User: The target is a hydrogenase maturation protease: MHITVLGLGNTLFSDEGVGMHVLPLLEEALRAAYGKRADLTVEVIEGGTDGLRLIVPVEDAENLIVVDAVEARKPPGTVLVIEGEENIPVYYGVRLSAHEIGLPEILFGAKIRGRLPKRVALVGVQPASLEVGLELTDTVRAKLPEVVEAVLGLVEKWVREELGEGTAERTEEDVRPPPEGWARGQR

The starting design is a 65-residue minibinder: PVFPGIPEDDPRFIALLKYLRFIIRETPDLTDEQFDQLLDFIIKRHPEFEEFLREHGADIFKFMQ

Co-folded model of the target and the binder:
Amino acid sequence: MHITVLGLGNTLFSDEGVGMHVLPLLEEALRAAYGKRADLTVEVIEGGTDGLRLIVPVEDAENLIVVDAVEARKPPGTVLVIEGEENIPVYYGVRLSAHEIGLPEILFGAKIRGRLPKRVALVGVQPASLEVGLELTDTVRAKLPEVVEAVLGLVEKWVREELGEGTAERTEEDVRPPPEGWARGQR
Amino acid sequence: PVFPGIPEDDPRFIALLKYLRFIIRETPDLTDEQFDQLLDFIIKRHPEFEEFLREHGADIFKFMQ
């Protein structure tokens, strides 16, 4: 089983870079949770703002998780999990870049071409600021652990669907559970 | 082929044409119906291109093959 985690965004515009800034944390967490499994590969890809170049990693993915800033009309820092290609375009329709060819168009093109991944999800973060800036706002930065947990939760869910119940090797010896307060922030 | 009425230097228009060219050239079995579905999706999301795509969509498909 192969799962691709694709980080998107522009690190020059504050929280628009969240999908890129979170990737080192995701790589560490995914390696810790799944790095020893022979039946599962989880690959992390930096997609940036590559537009049409995203066609290749999207169409080559068997199971795709995208991490990106979204416009959901929610409080800044809200983390959303959107499963299914058909549910994603609405979260890009109100962005500053809504008039550009991006992830919704690439996913629809992949569908028409018969190259849509078996599973597609978006882990989205509502930005606090899209101003010019190289760093996340404190609001969004504080939510990065929740983004990591959302991605791990999707991977766990998809592994169970594909490989069956015994795929969770999160024993108390090999996996540190999140703090109990963490579970209260999940969506 | 040139498509009159569209600014050639508009970055969104350039991105649209590059995307359509990629899909057409990399999908040799793409049907007219599938291409029309793609155009309808693009028009829904990018209404500023509706007039252009409705007028020239069939010619784009033929010229970019």

Where do they meet?

Model: Binder helices 1 and 2 lie against a largely helical site. There the target offers hydrophobic Leu52, Ile55, Ile101, Pro104, Phe108 and Ile112, alongside charged Glu105 and Arg113. All structures and binding effects here are computed from a model of the interface, not measured.

User: What happens in the first trial, the binder substitutions Tyr19→Thr/Arg45→Val?

Model: Tyr19, in helix 1, touches target Leu52, Ile55 and Ile101 and hydrogen-bonds to Glu105's backbone. Arg45, in helix 2, forms a salt bridge with target Glu105 and hydrogen-bonds to Pro89's backbone. Predicted affinity is much lower, and the variant cannot be placed reliably. Both short replacements probably fail to reach those partners. The start remains the running best.

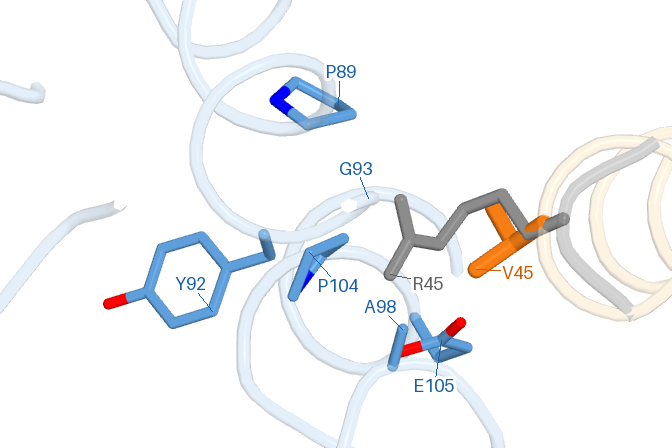
Arg45→Val is overlaid on the earlier pose near target Pro89 and Glu105, with the old side chain gray, the new orange and target residues blue. Dashes in these pictures mark polar contacts in a single prediction; the text counts only contacts that most of the models share.

User: What about Gln37→Ala/His46→Tyr?

Model: Gln37, in helix 2, grazes target Phe108 and Ile112, while loop residue His46 hydrogen-bonds to target Glu105. Predicted affinity is higher, making this the running best. Ala37 stays peripheral. Tyr46 keeps the hydrogen bond and adds packing against target Val94, Arg95, Leu96 and Glu105. The larger ring may explain the gain, though neither substitution is tested alone.

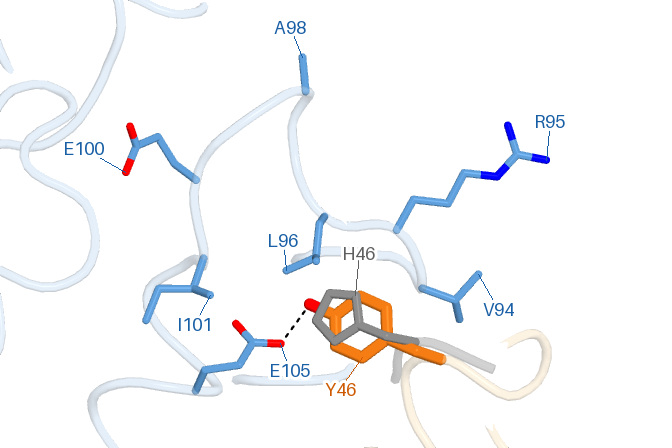
His46→Tyr is shown with target Val94, Arg95, Leu96 and Glu105.

User: And Tyr19→Glu/Glu26→Asp?

Model: Tyr19 rests against target Ile101 and Glu105, and Glu26, also in helix 1, hydrogen-bonds through its backbone to target Arg113. This pair gives much lower predicted affinity, with no dependable binding position. Replacing an aromatic ring with a carboxylate near target Glu105 plausibly trades packing for repulsion.

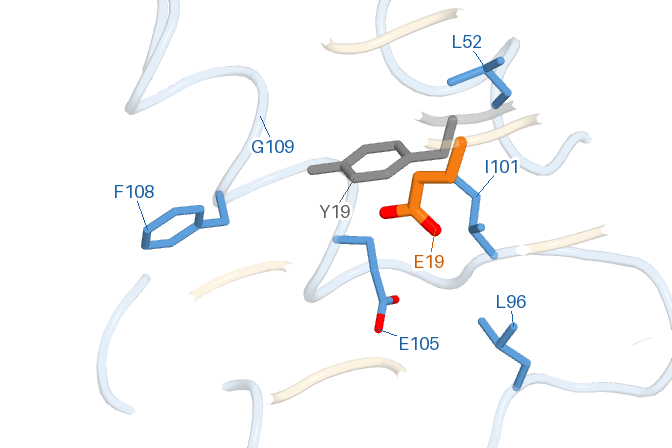
Tyr19→Glu is overlaid on the earlier pose near target Ile101 and Glu105.

User: How does Phe41→His/Arg45→Glu fare?

Model: Phe41, in helix 2, lies against target Pro104, Glu105 and Phe108, and Arg45 pairs with that same glutamate. Predicted affinity is far lower, and the new contacts are uncertain. Charge reversal likely turns attraction into repulsion, while histidine may be too polar for this patch.

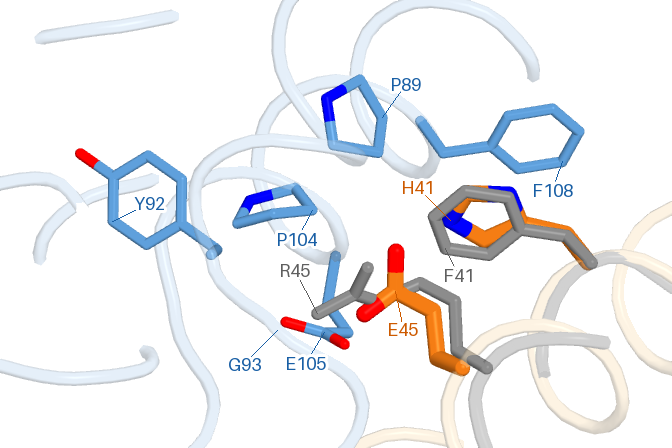
Phe41→His/Arg45→Glu is overlaid on the earlier pose beside target Pro104, Glu105 and Phe108.

User: What does Tyr19→Asn/Arg45→Met do?

Model: Both original residues engage target Glu105, Tyr19 at its backbone and Arg45 at its carboxylate. The result is much lower predicted affinity, without a reliable placement. Methionine is long but cannot form a salt bridge, and asparagine lacks tyrosine's broad surface, so either loss could matter.

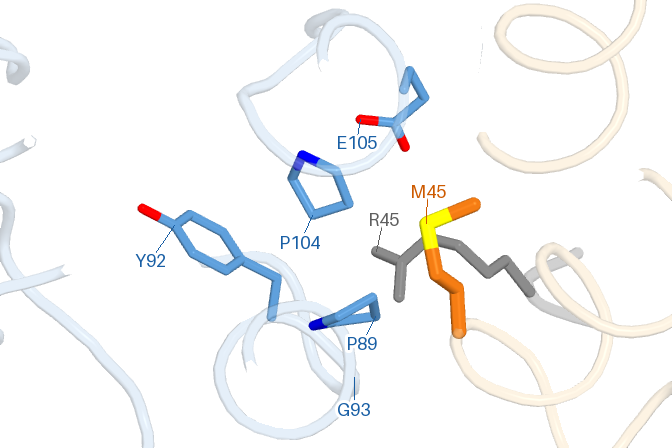
Arg45→Met is shown with target Pro89, Pro104 and Glu105.

User: And Ile23→Thr/Tyr46→Val?

Model: Ile23, in helix 1, brushes target Ile55, Gly109 and Arg113. Tyr46 contacts target Val94 through Leu96 and bonds to Glu105. Predicted affinity comes out lower. Thr23 only skims target Arg113, and Val46 makes no lasting contact, probably because valine has neither the reach nor the hydroxyl.

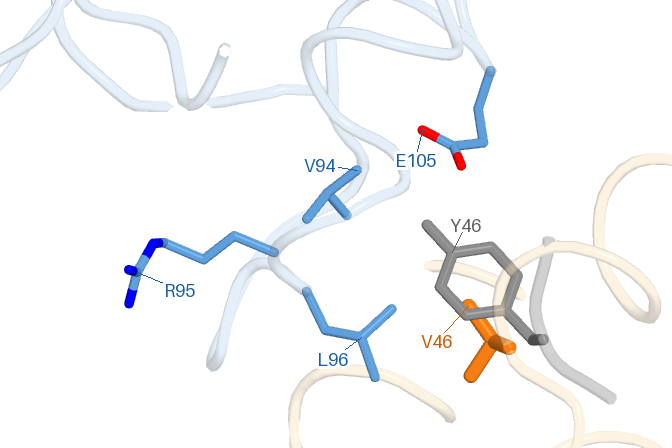
Tyr46→Val appears beside target Val94, Arg95, Leu96 and Glu105.

User: What comes of Ala15→Asn/Arg45→Tyr?

Model: Ala15, in helix 1, touches target Glu100. Arg45 bonds to the backbones of target Pro89 and Gly93, besides pairing with Glu105. Here predicted affinity is lower. Asn15 gains a hydrogen bond to target Glu100, while Tyr45 touches target Pro89 and bonds backbone to backbone with Arg95. These apparently do not make up for the salt bridge.

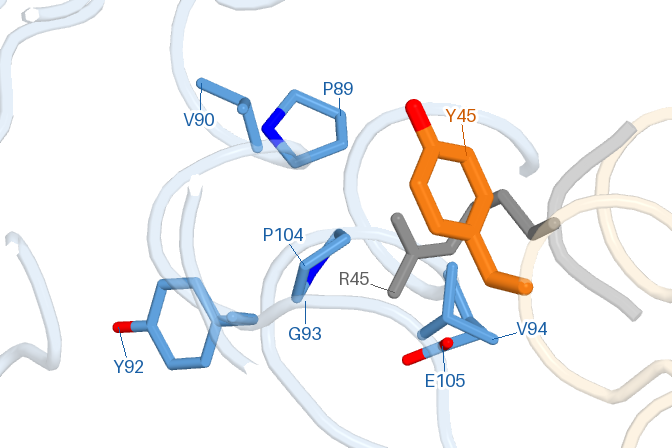
Arg45→Tyr is shown with target Pro89, Gly93 and Glu105.

User: How about Leu30→Pro/Phe41→Trp?

Model: Loop residue Leu30 grazes target Ile112, and Phe41 covers target Pro104, Glu105 and Phe108. The variant has lower predicted affinity. Trp41 keeps the same partners, Pro30 has no stable contact, and binder Thr27 loses its packing against target Arg113. Proline may reshape the loop, or the larger ring may disturb the fit.

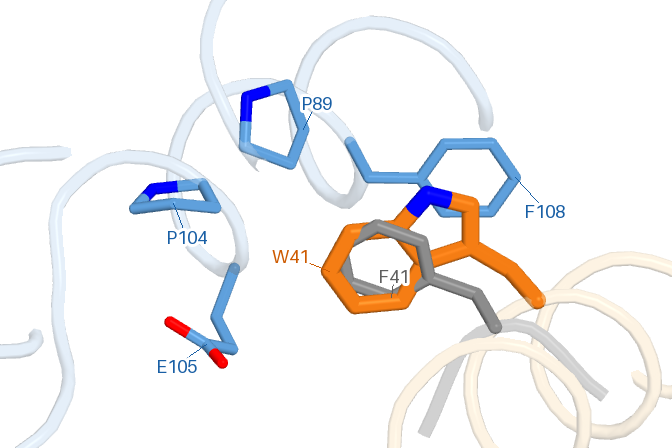
Phe41→Trp appears with target Pro104, Glu105 and Phe108.

User: And Lys18→Glu/Gln34→Lys?

Model: Lys18, in helix 1, lightly contacts target Leu52, as Gln34, in helix 2, does target Ile112. Predicted affinity is higher, and both substitutions join the running best. Glu18 remains marginal, Lys34 settles against target Ile112, and binder Tyr19 gains a hydrogen bond to target Gly109's backbone. Lysine's long hydrocarbon stem may suit isoleucine, but the two substitutions' effects cannot be separated.

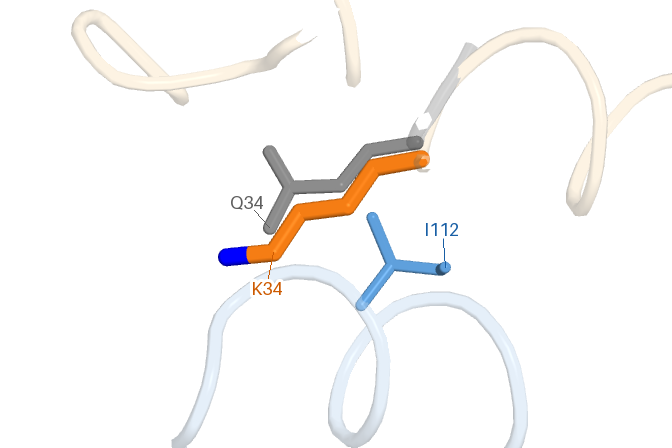
Gln34→Lys is shown beside target Ile112.

User: What happens with Ala15→Tyr/Ile23→Lys?

Model: Ala15 now skims target His99, Glu100 and Ile101, while Ile23 sits against target Gly109. Predicted affinity is much lower, and no trustworthy arrangement emerges. Tyrosine may crowd the target loop, and lysine may bring positive charge too near target Arg113.

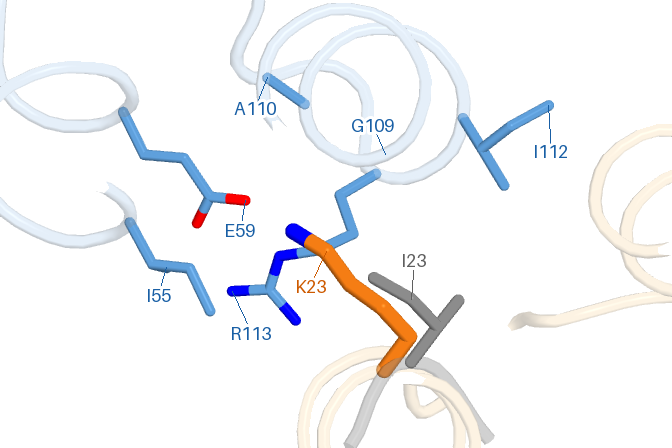
Ile23→Lys appears with target Ile55, Gly109 and Arg113.

User: And Lys34→Arg/Leu38→His?

Model: Lys34 touches target Ile112, and Leu38, one helical turn along, touches target Phe108. This trial yields far lower predicted affinity and leaves the binding position unresolved. Arginine preserves the charge, so a polar histidine facing target Phe108 is a plausible cause, though either substitution could contribute.

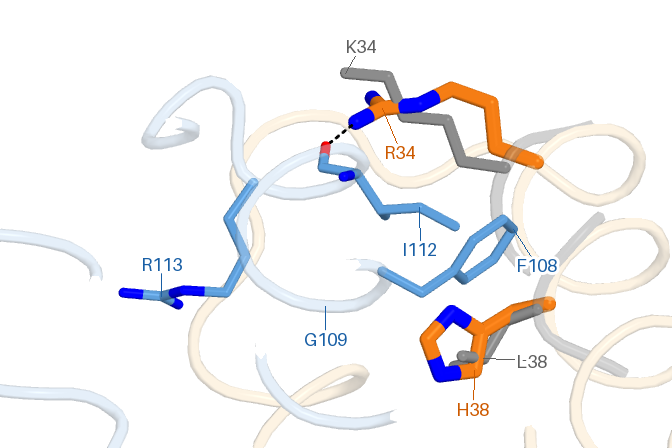
Lys34→Arg/Leu38→His is shown with target Phe108 and Ile112.

User: What about Glu26→Ser/Leu38→Tyr?

Model: Glu26's backbone bonds to target Arg113, and Leu38 meets target Phe108. Predicted affinity is much lower. Ser26 keeps that bond and adds another to the same arginine, and Tyr38 still meets target Phe108. However, binder Tyr19 loses its bond to target Gly109, and binder Phe22 leaves target Leu52. Tyrosine's bulk may displace helix 1, but the contacts hardly explain so large a drop.

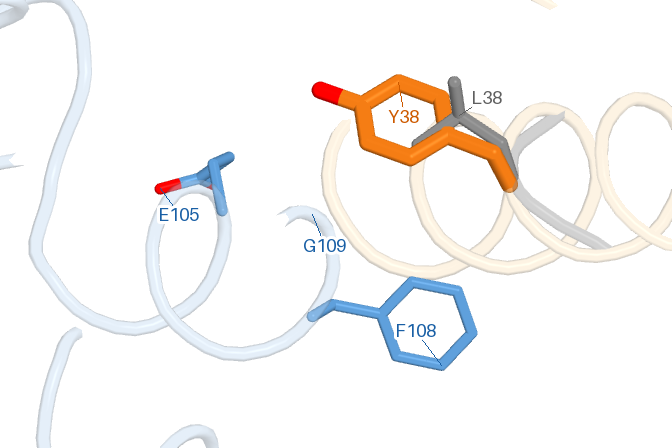
Leu38→Tyr appears beside target Glu105, Phe108 and Gly109.

User: How does Lys34→Glu/Tyr46→His do?

Model: Lys34 lies on target Ile112, while Tyr46 touches target Arg95 and bonds to Glu105. Lower predicted affinity follows, and the binder shifts. Glu34 retains its partner. His46 still bonds to target Glu105 but now rests against His99 and Glu100, which suggests that tyrosine offers more than a hydrogen bond. The charge reversal could also matter.

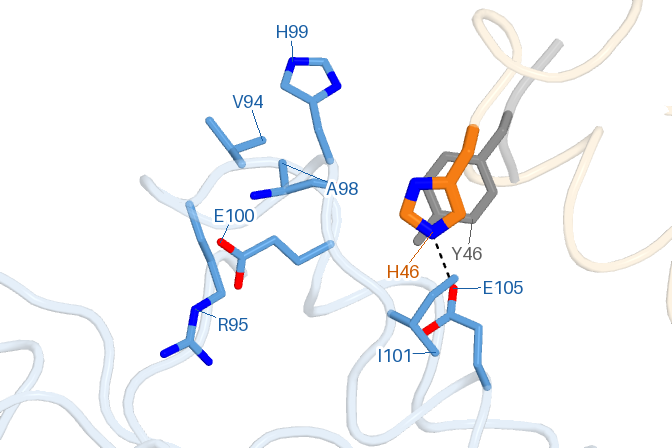
Tyr46→His is shown with target Arg95, His99, Glu100 and Glu105.

User: And Ile14→Met/Phe35→Tyr?

Model: Neither Ile14, in helix 1, nor Phe35, in helix 2, consistently touches the target. Predicted affinity is higher, so this becomes the running best. The new residues make no regular contact either, although binder Glu18 now rests against target Leu52. Direct contacts do not explain the gain, which might reflect how the helices sit together.

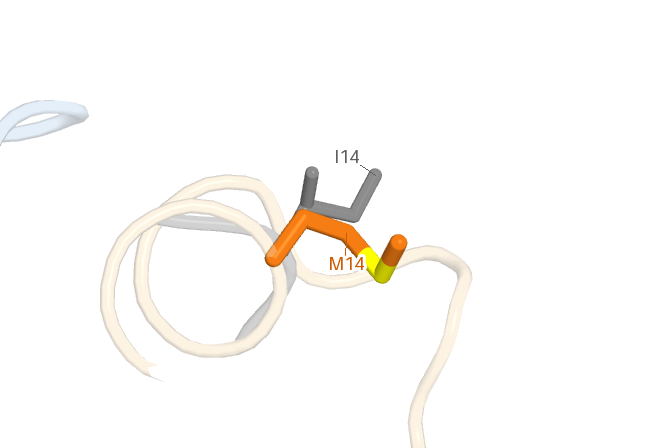
Ile14→Met is shown with no target residue close enough to draw.

User: What does Lys34→Arg/Arg45→Glu give?

Model: Lys34 contacts target Ile112, and Arg45 engages target Pro89, Pro104 and Glu105. Predicted affinity is far lower. Arg34 hydrogen-bonds to target Ile112's backbone, but Glu45 only brushes target Pro89 and Gly93 through Arg95. Losing the salt bridge and bringing two acids near each other is the likely cost.

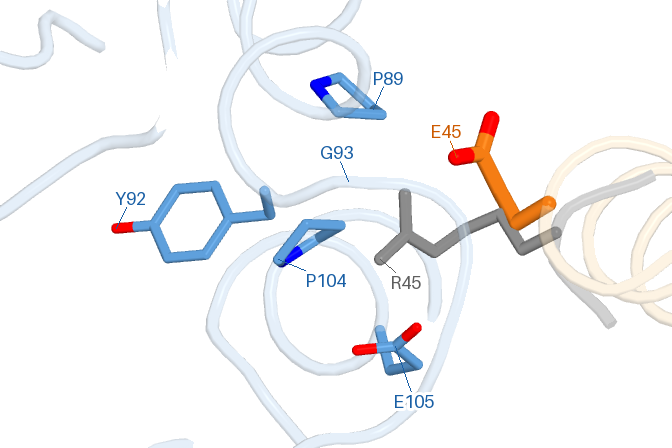
Arg45→Glu appears with target Pro89, Gly93 and Glu105.

User: And Ala15→Arg/Leu16→Phe?

Model: Ala15 touches target Glu100, and its neighbor Leu16 grazes target Ile101 and Glu105. The pair has much lower predicted affinity. Arg15 nevertheless forms a salt bridge with target Glu100 and contacts Ile101, which binder Phe16 only skims. These contacts do not account for the loss, though added bulk may strain the fit.

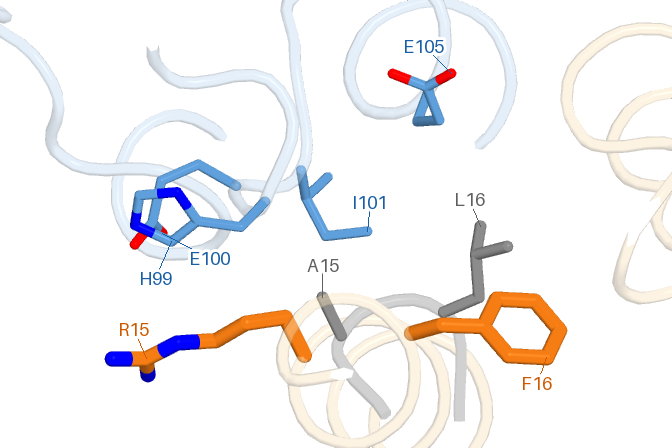
Ala15→Arg/Leu16→Phe is shown with target His99, Glu100 and Ile101.

User: How about Leu38→Lys/Arg45→Tyr?

Model: Leu38 lies against target Phe108, and Arg45 holds the salt bridge to target Glu105. Predicted affinity is much lower, with no reliable docking position. The pair probably puts charge into a hydrophobic contact while removing it where it had a partner.

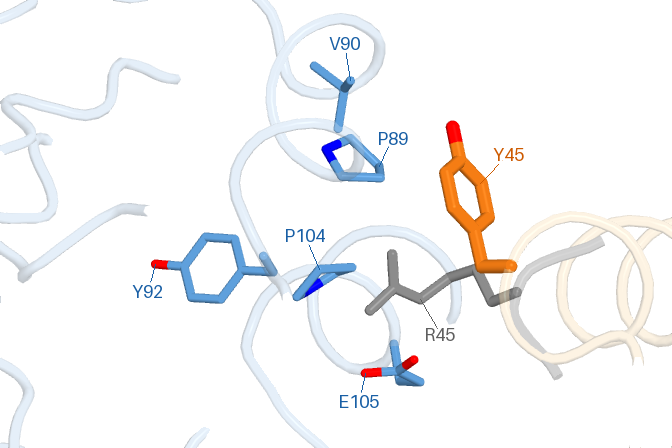
Arg45→Tyr is overlaid on the earlier pose near target Pro89, Pro104 and Glu105.

User: Which design is best overall?

Model: It carries Ile14→Met/Lys18→Glu/Gln34→Lys/Phe35→Tyr/Gln37→Ala/His46→Tyr, with a confidently modelled interface and much higher predicted affinity than the start. Its sequence is: PVFPGIPEDDPRFMALLEYLRFIIRETPDLTDEKYDALLDFIIKRYPEFEEFLREHGADIFKFMQ

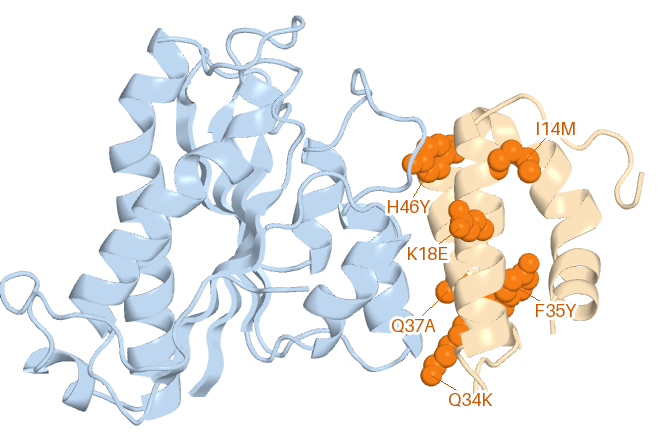
The whole final complex shows the target in pale blue and the binder in pale orange, with side chains that differ from the start as orange spheres.

User: What does this target want from a binder?

Model: The predictions favor surrounding target Glu105 with three binder residues: positively charged Arg45 for a salt bridge, and aromatic Tyr19 and Tyr46 for packing and hydrogen bonds. They also favor hydrophobic side chains of fitting size, with binder Leu38 and Phe41 against target Phe108, binder Phe22 against target Leu52 and Ile55, and binder Ile23 against target Gly109. Around these, the best design keeps a small Ala15 by target Glu100, lays Lys34 on target Ile112, and bonds to target Arg113 through binder Thr27 and the Glu26 backbone.

Because substitutions come in pairs, preferences at single positions are inferences. Still, the predictions argue against replacing binder Tyr19, Arg45 or Tyr46, putting acids near target Glu105, or using more polar or bulkier residues at binder positions 15, 23, 38 and 41. An added hydrogen bond or salt bridge does not by itself ensure higher predicted affinity.